Mutating a helical minibinder against a cupin domain

An aspartate on a short helix of the target sat between two arginines of the starting binder. The target was an (S)-ureidoglycine aminohydrolase cupin domain-containing protein from Pseudomonadota, and the design was a 91-residue minibinder. All structures and outcomes here came from building and comparing computed models, and none was measured.

Target sequence: MLPALLNQTAPELQPWGTPEDIGAETLEGPIAVAGLLVLGTPETAISAGYYSATRGRYRVVYPFHEHATVLEGRVTITATATGRSVTYGPGDSWVITRGEELIWSIETDIVRKFYFATTGDL

Starting binder sequence: SEREEILKKILAIMRIMKKLAEEIADARADLRRKFKKLRQFKENGNNDDDEYQRLIDEIIEAAQDLMRLRRQFMSYFQQFLALVREYQEAQ

Backbone model:
Amino acid sequence: MLPALLNQTAPELQPWGTPEDIGAETLEGPIAVAGLLVLGTPETAISAGYYSATRGRYRVVYPFHEHATVLEGRVTITATATGRSVTYGPGDSWVITRGEELIWSIETDIVRKFYFATTGDL
Amino acid sequence: SEREEILKKILAIMRIMKKLAEEIADARADLRRKFKKLRQFKENGNNDDDEYQRLIDEIIEAAQDLMRLRRQFMSYFQQFLALVREYQEAQ
């Protein structure tokens, strides 16, 4: 059992660099991203873990299907195909599918999520 | 000696990590080029759905490759740290 609680205590995340280091494109920065993989290996399609990003905006084309829950902070995610935007805060969740082109606008000094993802087919 | 064997392992992992770092740099540059293509496609006002999807598929594949490489690098880096500690303790 790997709990992810809405309390203030989180595991220490590893620096992952900038959005470009995780396959995204910074629009308004600088942005530092960090994470911790708690399920999966480099070779597995399935992964779960923690992710954080600092204030700014970036574009991403999702390389996997993802369910995630915000643990801290606030992010507005905009679908570029429709212009539709949703703002997510602690306890809010999304499902994003592989291939969605999105803009992340981090509205607080940091946003942190717990995610489950797969590069496999649904 | 024990220290010599640990050092051989450290050097082998460092060679692997160096190669992965080069592959990651190449993958990051490739992905940047693909995002540039997508931006230019959109700036030209194109509504060719097939070309858009092709560009998206290229980005998906490139991002998955980058993700795999970075996870491999981090896995070897953790082994490197453990071996360095082992070497220091092997007085």

The binder's first helix lay along that aspartate, target D21, and the nearby stretch from G23 to E25. Its second helix ran across target V61, P63 and F64 toward the loop carrying P42. Each mutant was made from the working design, meaning the best binder so far, and compared with it.

The predicted outcome for R70K was a large loss. On the second helix, R70 had rested against target D21 and hydrogen-bonded to its backbone, whereas the mutant could not be placed reliably. Lysine keeps the charge, so arginine's reach or its flat guanidinium group may have mattered.

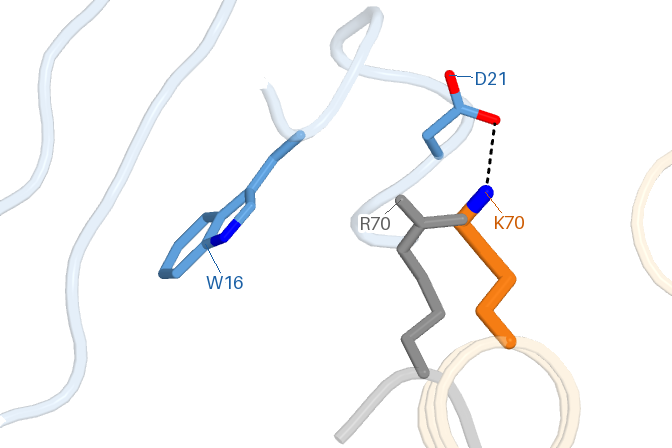
R70K near target W16 and D21, with the old side chain in gray, the new one in orange and target residues in blue. Throughout, dashed lines are the polar contacts of just the one model drawn; some don't hold up in repeat predictions, and the text doesn't count them.

When Q64R and R71T were introduced, modelled binding stayed about the same, and neither was kept. These second-helix positions gave up hydrogen bonds to the target's P63 backbone and S47, respectively. New contacts elsewhere, including binder I60 against target V61 and P63, may have compensated.

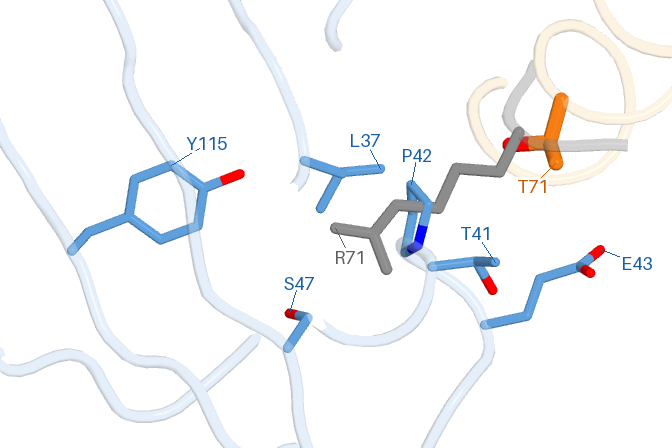
R71T among target L37, P42, E43 and S47.

With I56V present, the binder's predicted hold loosened sharply. I56, on the second helix, had nestled against target V61 and G99, and no dependable complex emerged with valine. The change removes just one carbon, which suggests that the fit there was close.

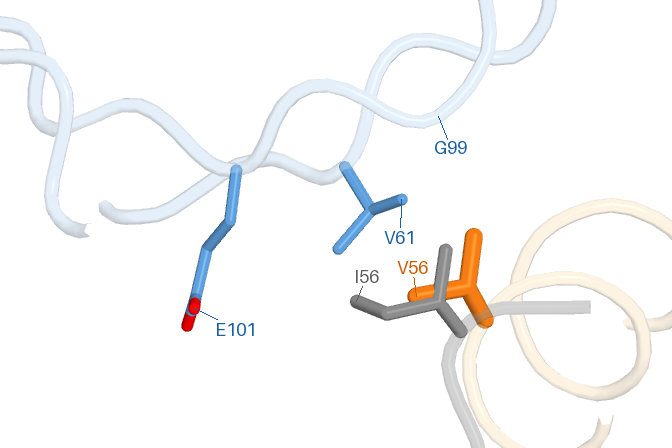
I56V beside target V61, G99 and E101.

Mutant F35K had far lower computed affinity than the working design. The first-helix phenylalanine had covered target A24, E25 and R59, and the mutant found no convincing position. A flexible, charged chain was probably a poor substitute for a broad ring, especially beside the target's positive R59.

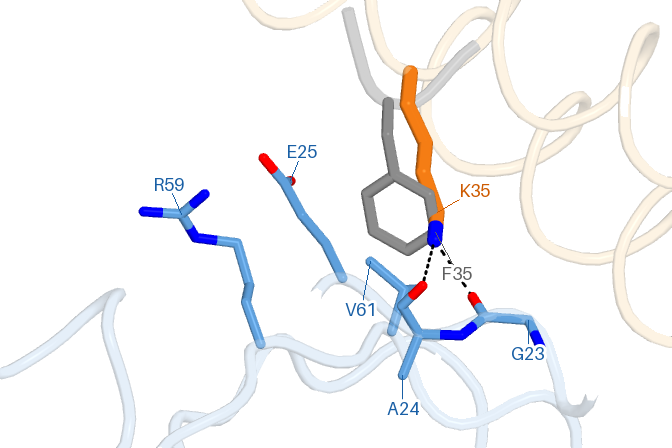
F35K facing target A24, E25 and R59.

Y52I with Q78M gave a large predicted loss. On the second helix, Y52 had hydrogen-bonded to target E101, while Q78 only grazed target Q14. Isoleucine cannot make that bond, a plausible cause, but the mutant's placement was uncertain and the two effects could not be separated.

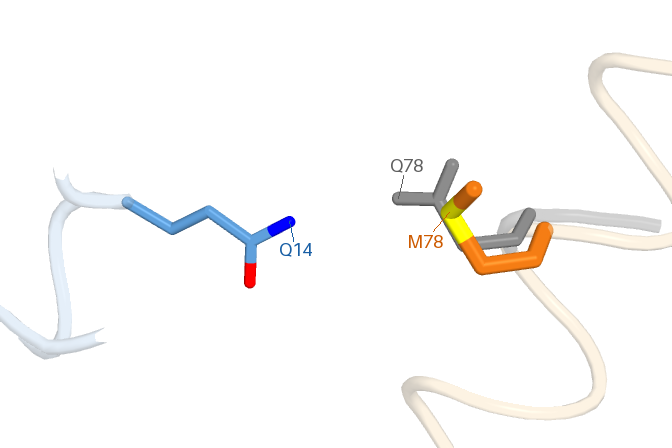
Q78M near target Q14, with the mutant laid onto the earlier design's pose.

For F35V with I59T, the computed result was a heavy loss. Valine shrank the ring at 35 to a small branch, and threonine put a hydroxyl where second-helix I59 had touched target V61. No reliable arrangement remained, perhaps because both mutations removed nonpolar surface from neighbouring sites.

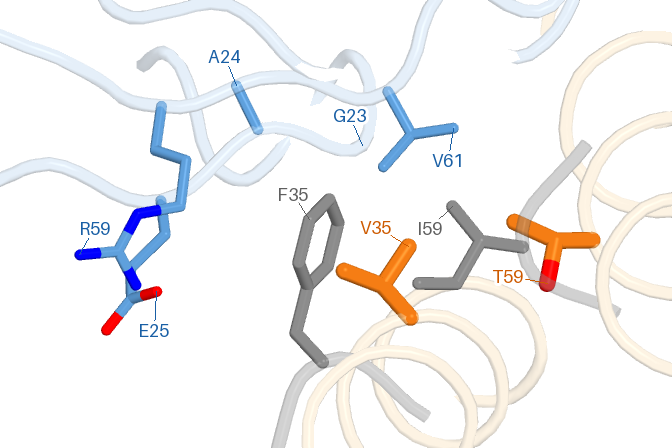
F35V and I59T around target A24, E25, R59 and V61.

Introducing F35R and R68K weakened predicted binding greatly, leaving no trustworthy complex. Second-helix R68 had only brushed target P42, so suspicion fell on position 35, where a positive side chain again replaced the ring beside target R59. This pair alone could not settle the cause.

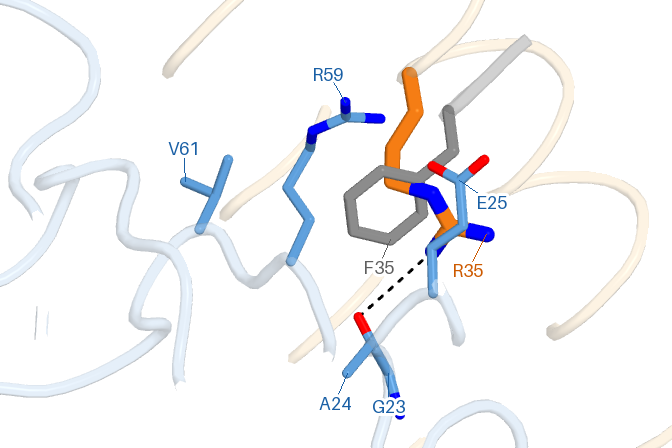
F35R next to target A24, E25 and R59.

With R70M and R71K in place, the modelled hold loosened. M70 still leaned on target D21 but lacked the backbone hydrogen bond. K71 kept target P42 while losing L37 and the bond to S47. Losing both arginines' polar contacts may explain the decline.

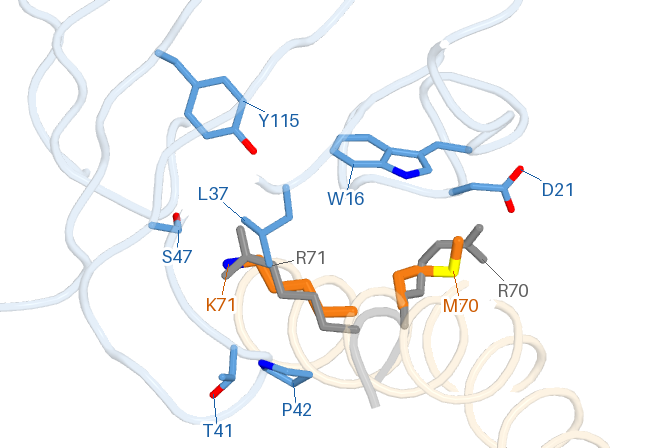
R70M and R71K with target D21, L37, P42 and S47.

Predicted affinity for R70W was probably lower than the working design's. The indole settled against target W16 in place of D21, and binder Q64 slipped off target T119. The aromatic contact apparently did not repay what was lost, so the starting sequence remained the working design.

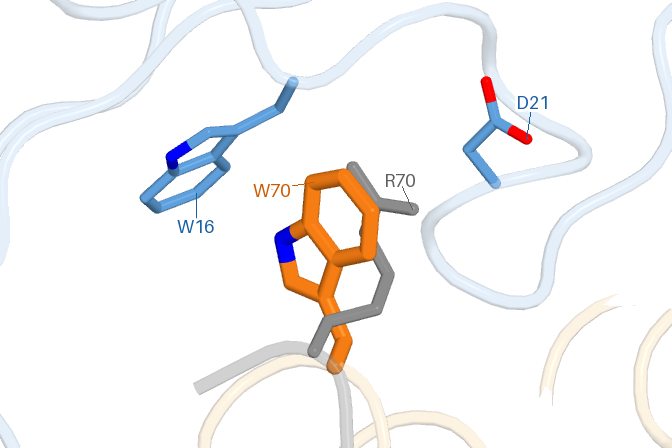
R70W alongside target W16 and D21.

Q64F with L66E gave a large predicted loss and no reliable complex. On the second helix, phenylalanine could not replace Q64's hydrogen bond to the target's P63 backbone, and glutamate brought negative charge to where L66 had skimmed the acidic target residues E20 and D21. Repulsion was a plausible cause, though neither mutation was tested alone.

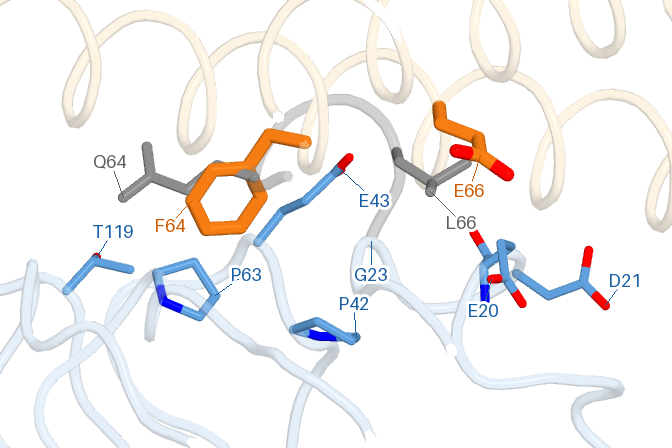
Q64F and L66E with target E20, D21, P63 and T119.

For F77W, the computed outcome was a gain, and this mutant became the working design. Neither phenylalanine nor tryptophan at this second-helix position made lasting contact with the target, so the contacts did not explain the result. The larger ring might have steadied the binder itself, but that is conjecture.

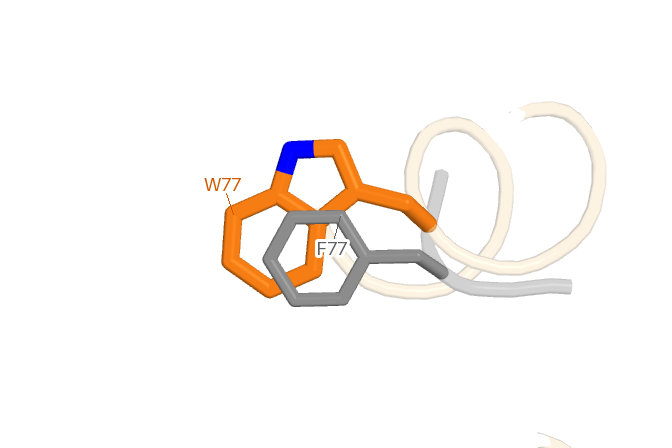
F77W, with no target residue close enough to be drawn.

Introducing F35Y and R68L improved modelled binding, and both joined the working design. Y35 kept the old ring's contacts, added packing with target G23 and V61, and hydrogen-bonded to both their backbones. L68 settled onto target P42, which arginine had hardly reached. A hydroxyl suits exposed backbone and leucine suits a proline ring, so either could have contributed.

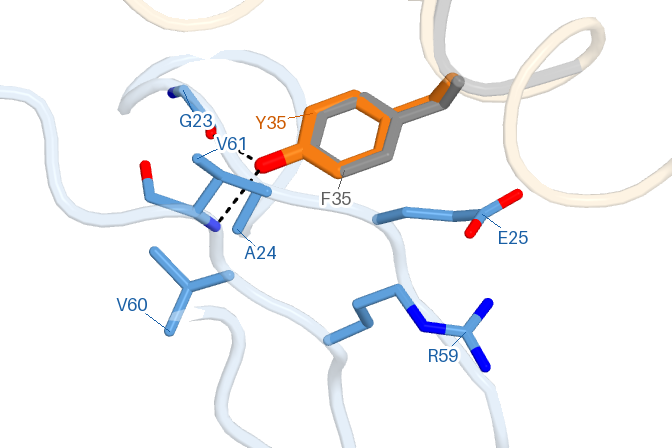
F35Y among target G23, A24, E25, R59 and V61.

With R39K present, the predicted hold was about unchanged, and arginine stayed. This first-helix position lost its salt bridge to target E25, and lysine found no steady partner. The bridge may have been worth little, or shifts such as binder M74 meeting target W16 may have offset it.

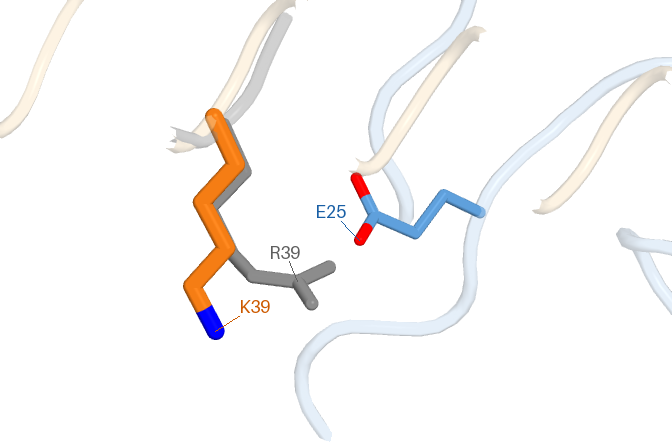
R39K near target E25.

Mutant L38I had computed affinity similar to the working design's and was not kept. First-helix L38 had lightly touched target R59, V61 and E101, and isoleucine only grazed E101. Rebranching so peripheral a side chain evidently mattered little.

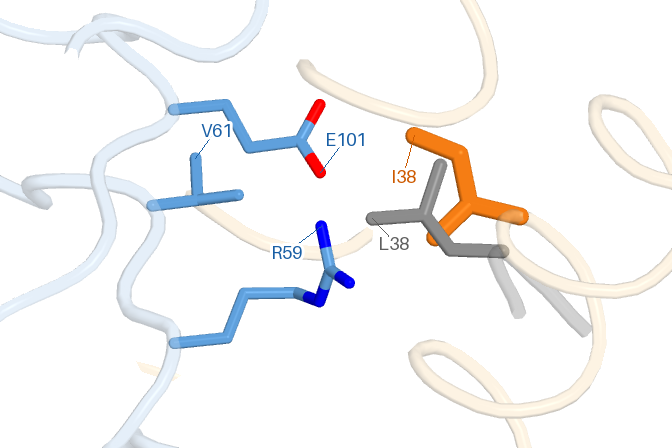
L38I beside target R59, V61 and E101.

R28E brought a large predicted loss. First-helix R28 had hydrogen-bonded to target T18, lain against E20 and D21, and formed a salt bridge with D21. The mutant had no dependable placement, probably because the reversed charge was repelled by this acidic patch.

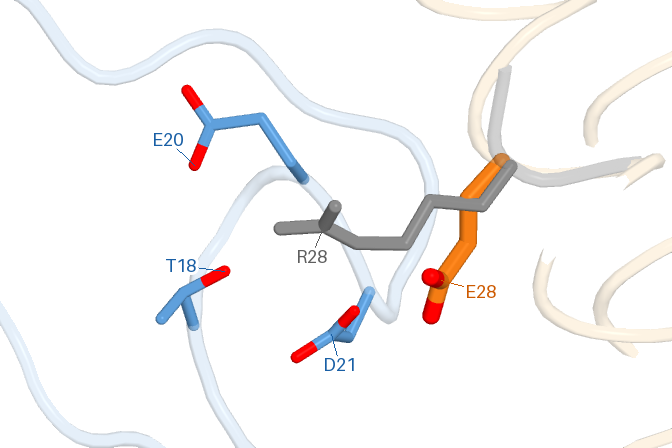
R28E facing target T18, E20 and D21.

The predicted outcome for L31Y with Y35F was a large loss. First-helix L31 had rested on target G23, and tyrosine there gained a hydrogen bond to that backbone. However, position 35 lost its bonds to target G23 and V61, and binder R28 and Y52 lost theirs to target T18 and E101. Since phenylalanine had been tolerated earlier, crowding by Y31 may have added to the damage.

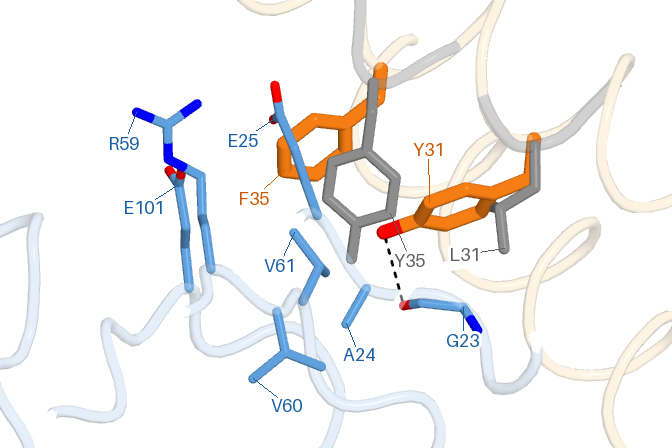
L31Y and Y35F with target G23, A24, R59 and V61.

When Q64I was introduced, modelled binding stayed about the same, and glutamine was retained. Isoleucine traded the hydrogen bond to the target's P63 backbone for packing against that proline and kept target T119, while binder L68 left target P42. The exchanges seemed to balance.

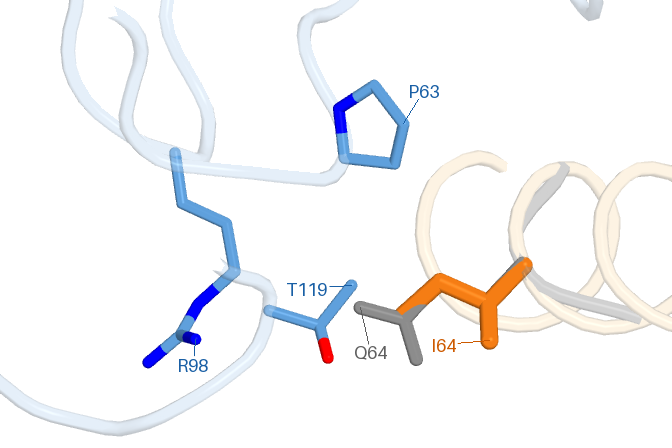
Q64I near target P63, R98 and T119.

With R28H and Y35W present, the predicted hold loosened greatly. H28 hydrogen-bonded to target D21 but lacked the salt bridge and the bond to T18. W35 bonded to the target backbone at G23 but no longer at V61, and second-helix contacts shifted. Lost charge, excess bulk or both could have been responsible.

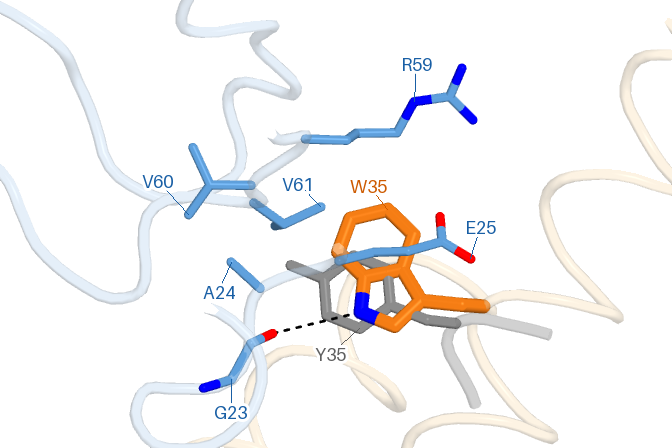
Y35W among target G23, E25, R59, V60 and V61.

The mutant carrying R39D and I60V had higher predicted affinity and became the working design. Position 39 swapped its salt bridge with target E25 for one with R59, although the aspartate stayed near E25's like charge. On the second helix, V60 kept target R98 and touched P63 in place of G99. The new charge pairing or the smaller branch may have helped, despite binder Y35 losing some packing and binder R28 its bond to target T18.

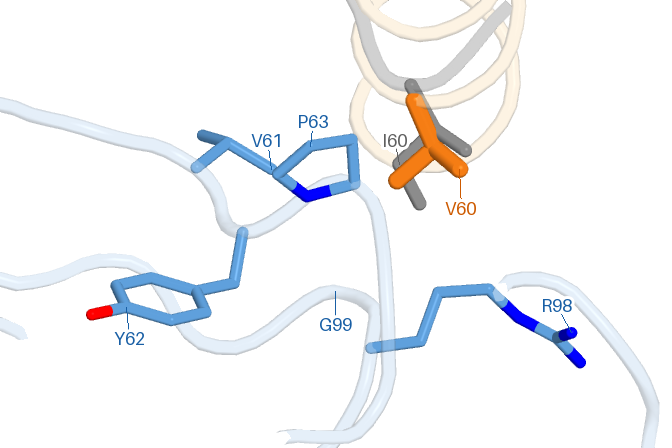
I60V beside target P63, R98 and G99.

That design was the best overall. It carried F35Y, R39D, I60V, R68L and F77W, had a confidently modelled interface, and was predicted to bind far better than the start.

Final binder sequence: SEREEILKKILAIMRIMKKLAEEIADARADLRRKYKKLDQFKENGNNDDDEYQRLIDEIVEAAQDLMLLRRQFMSYWQQFLALVREYQEAQ

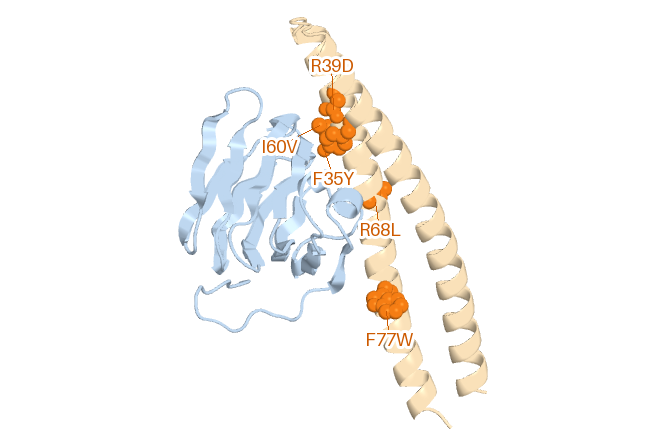
The final complex, with the target in pale blue, the binder in pale orange and side chains that differ from the start as orange spheres.

On the binder's first helix, the predictions favored arginine at 28 against target D21 and an aromatic ring at 35, with tyrosine reaching the target backbone at both G23 and V61. On the second, they favored isoleucine at 56 against target V61, arginine at 70 near target W16 and the acidic helix, and tryptophan at 77 for reasons the contacts left open. Binder Y35, D39, Y52, I59, V60 and L68 had support only from paired mutations, while positions 38 and 64 tolerated isoleucine. The models argued against negative charge facing target E20 and D21, positive charge at 35, a shorter side chain at 56 and, less certainly, larger side chains at 31 or 35.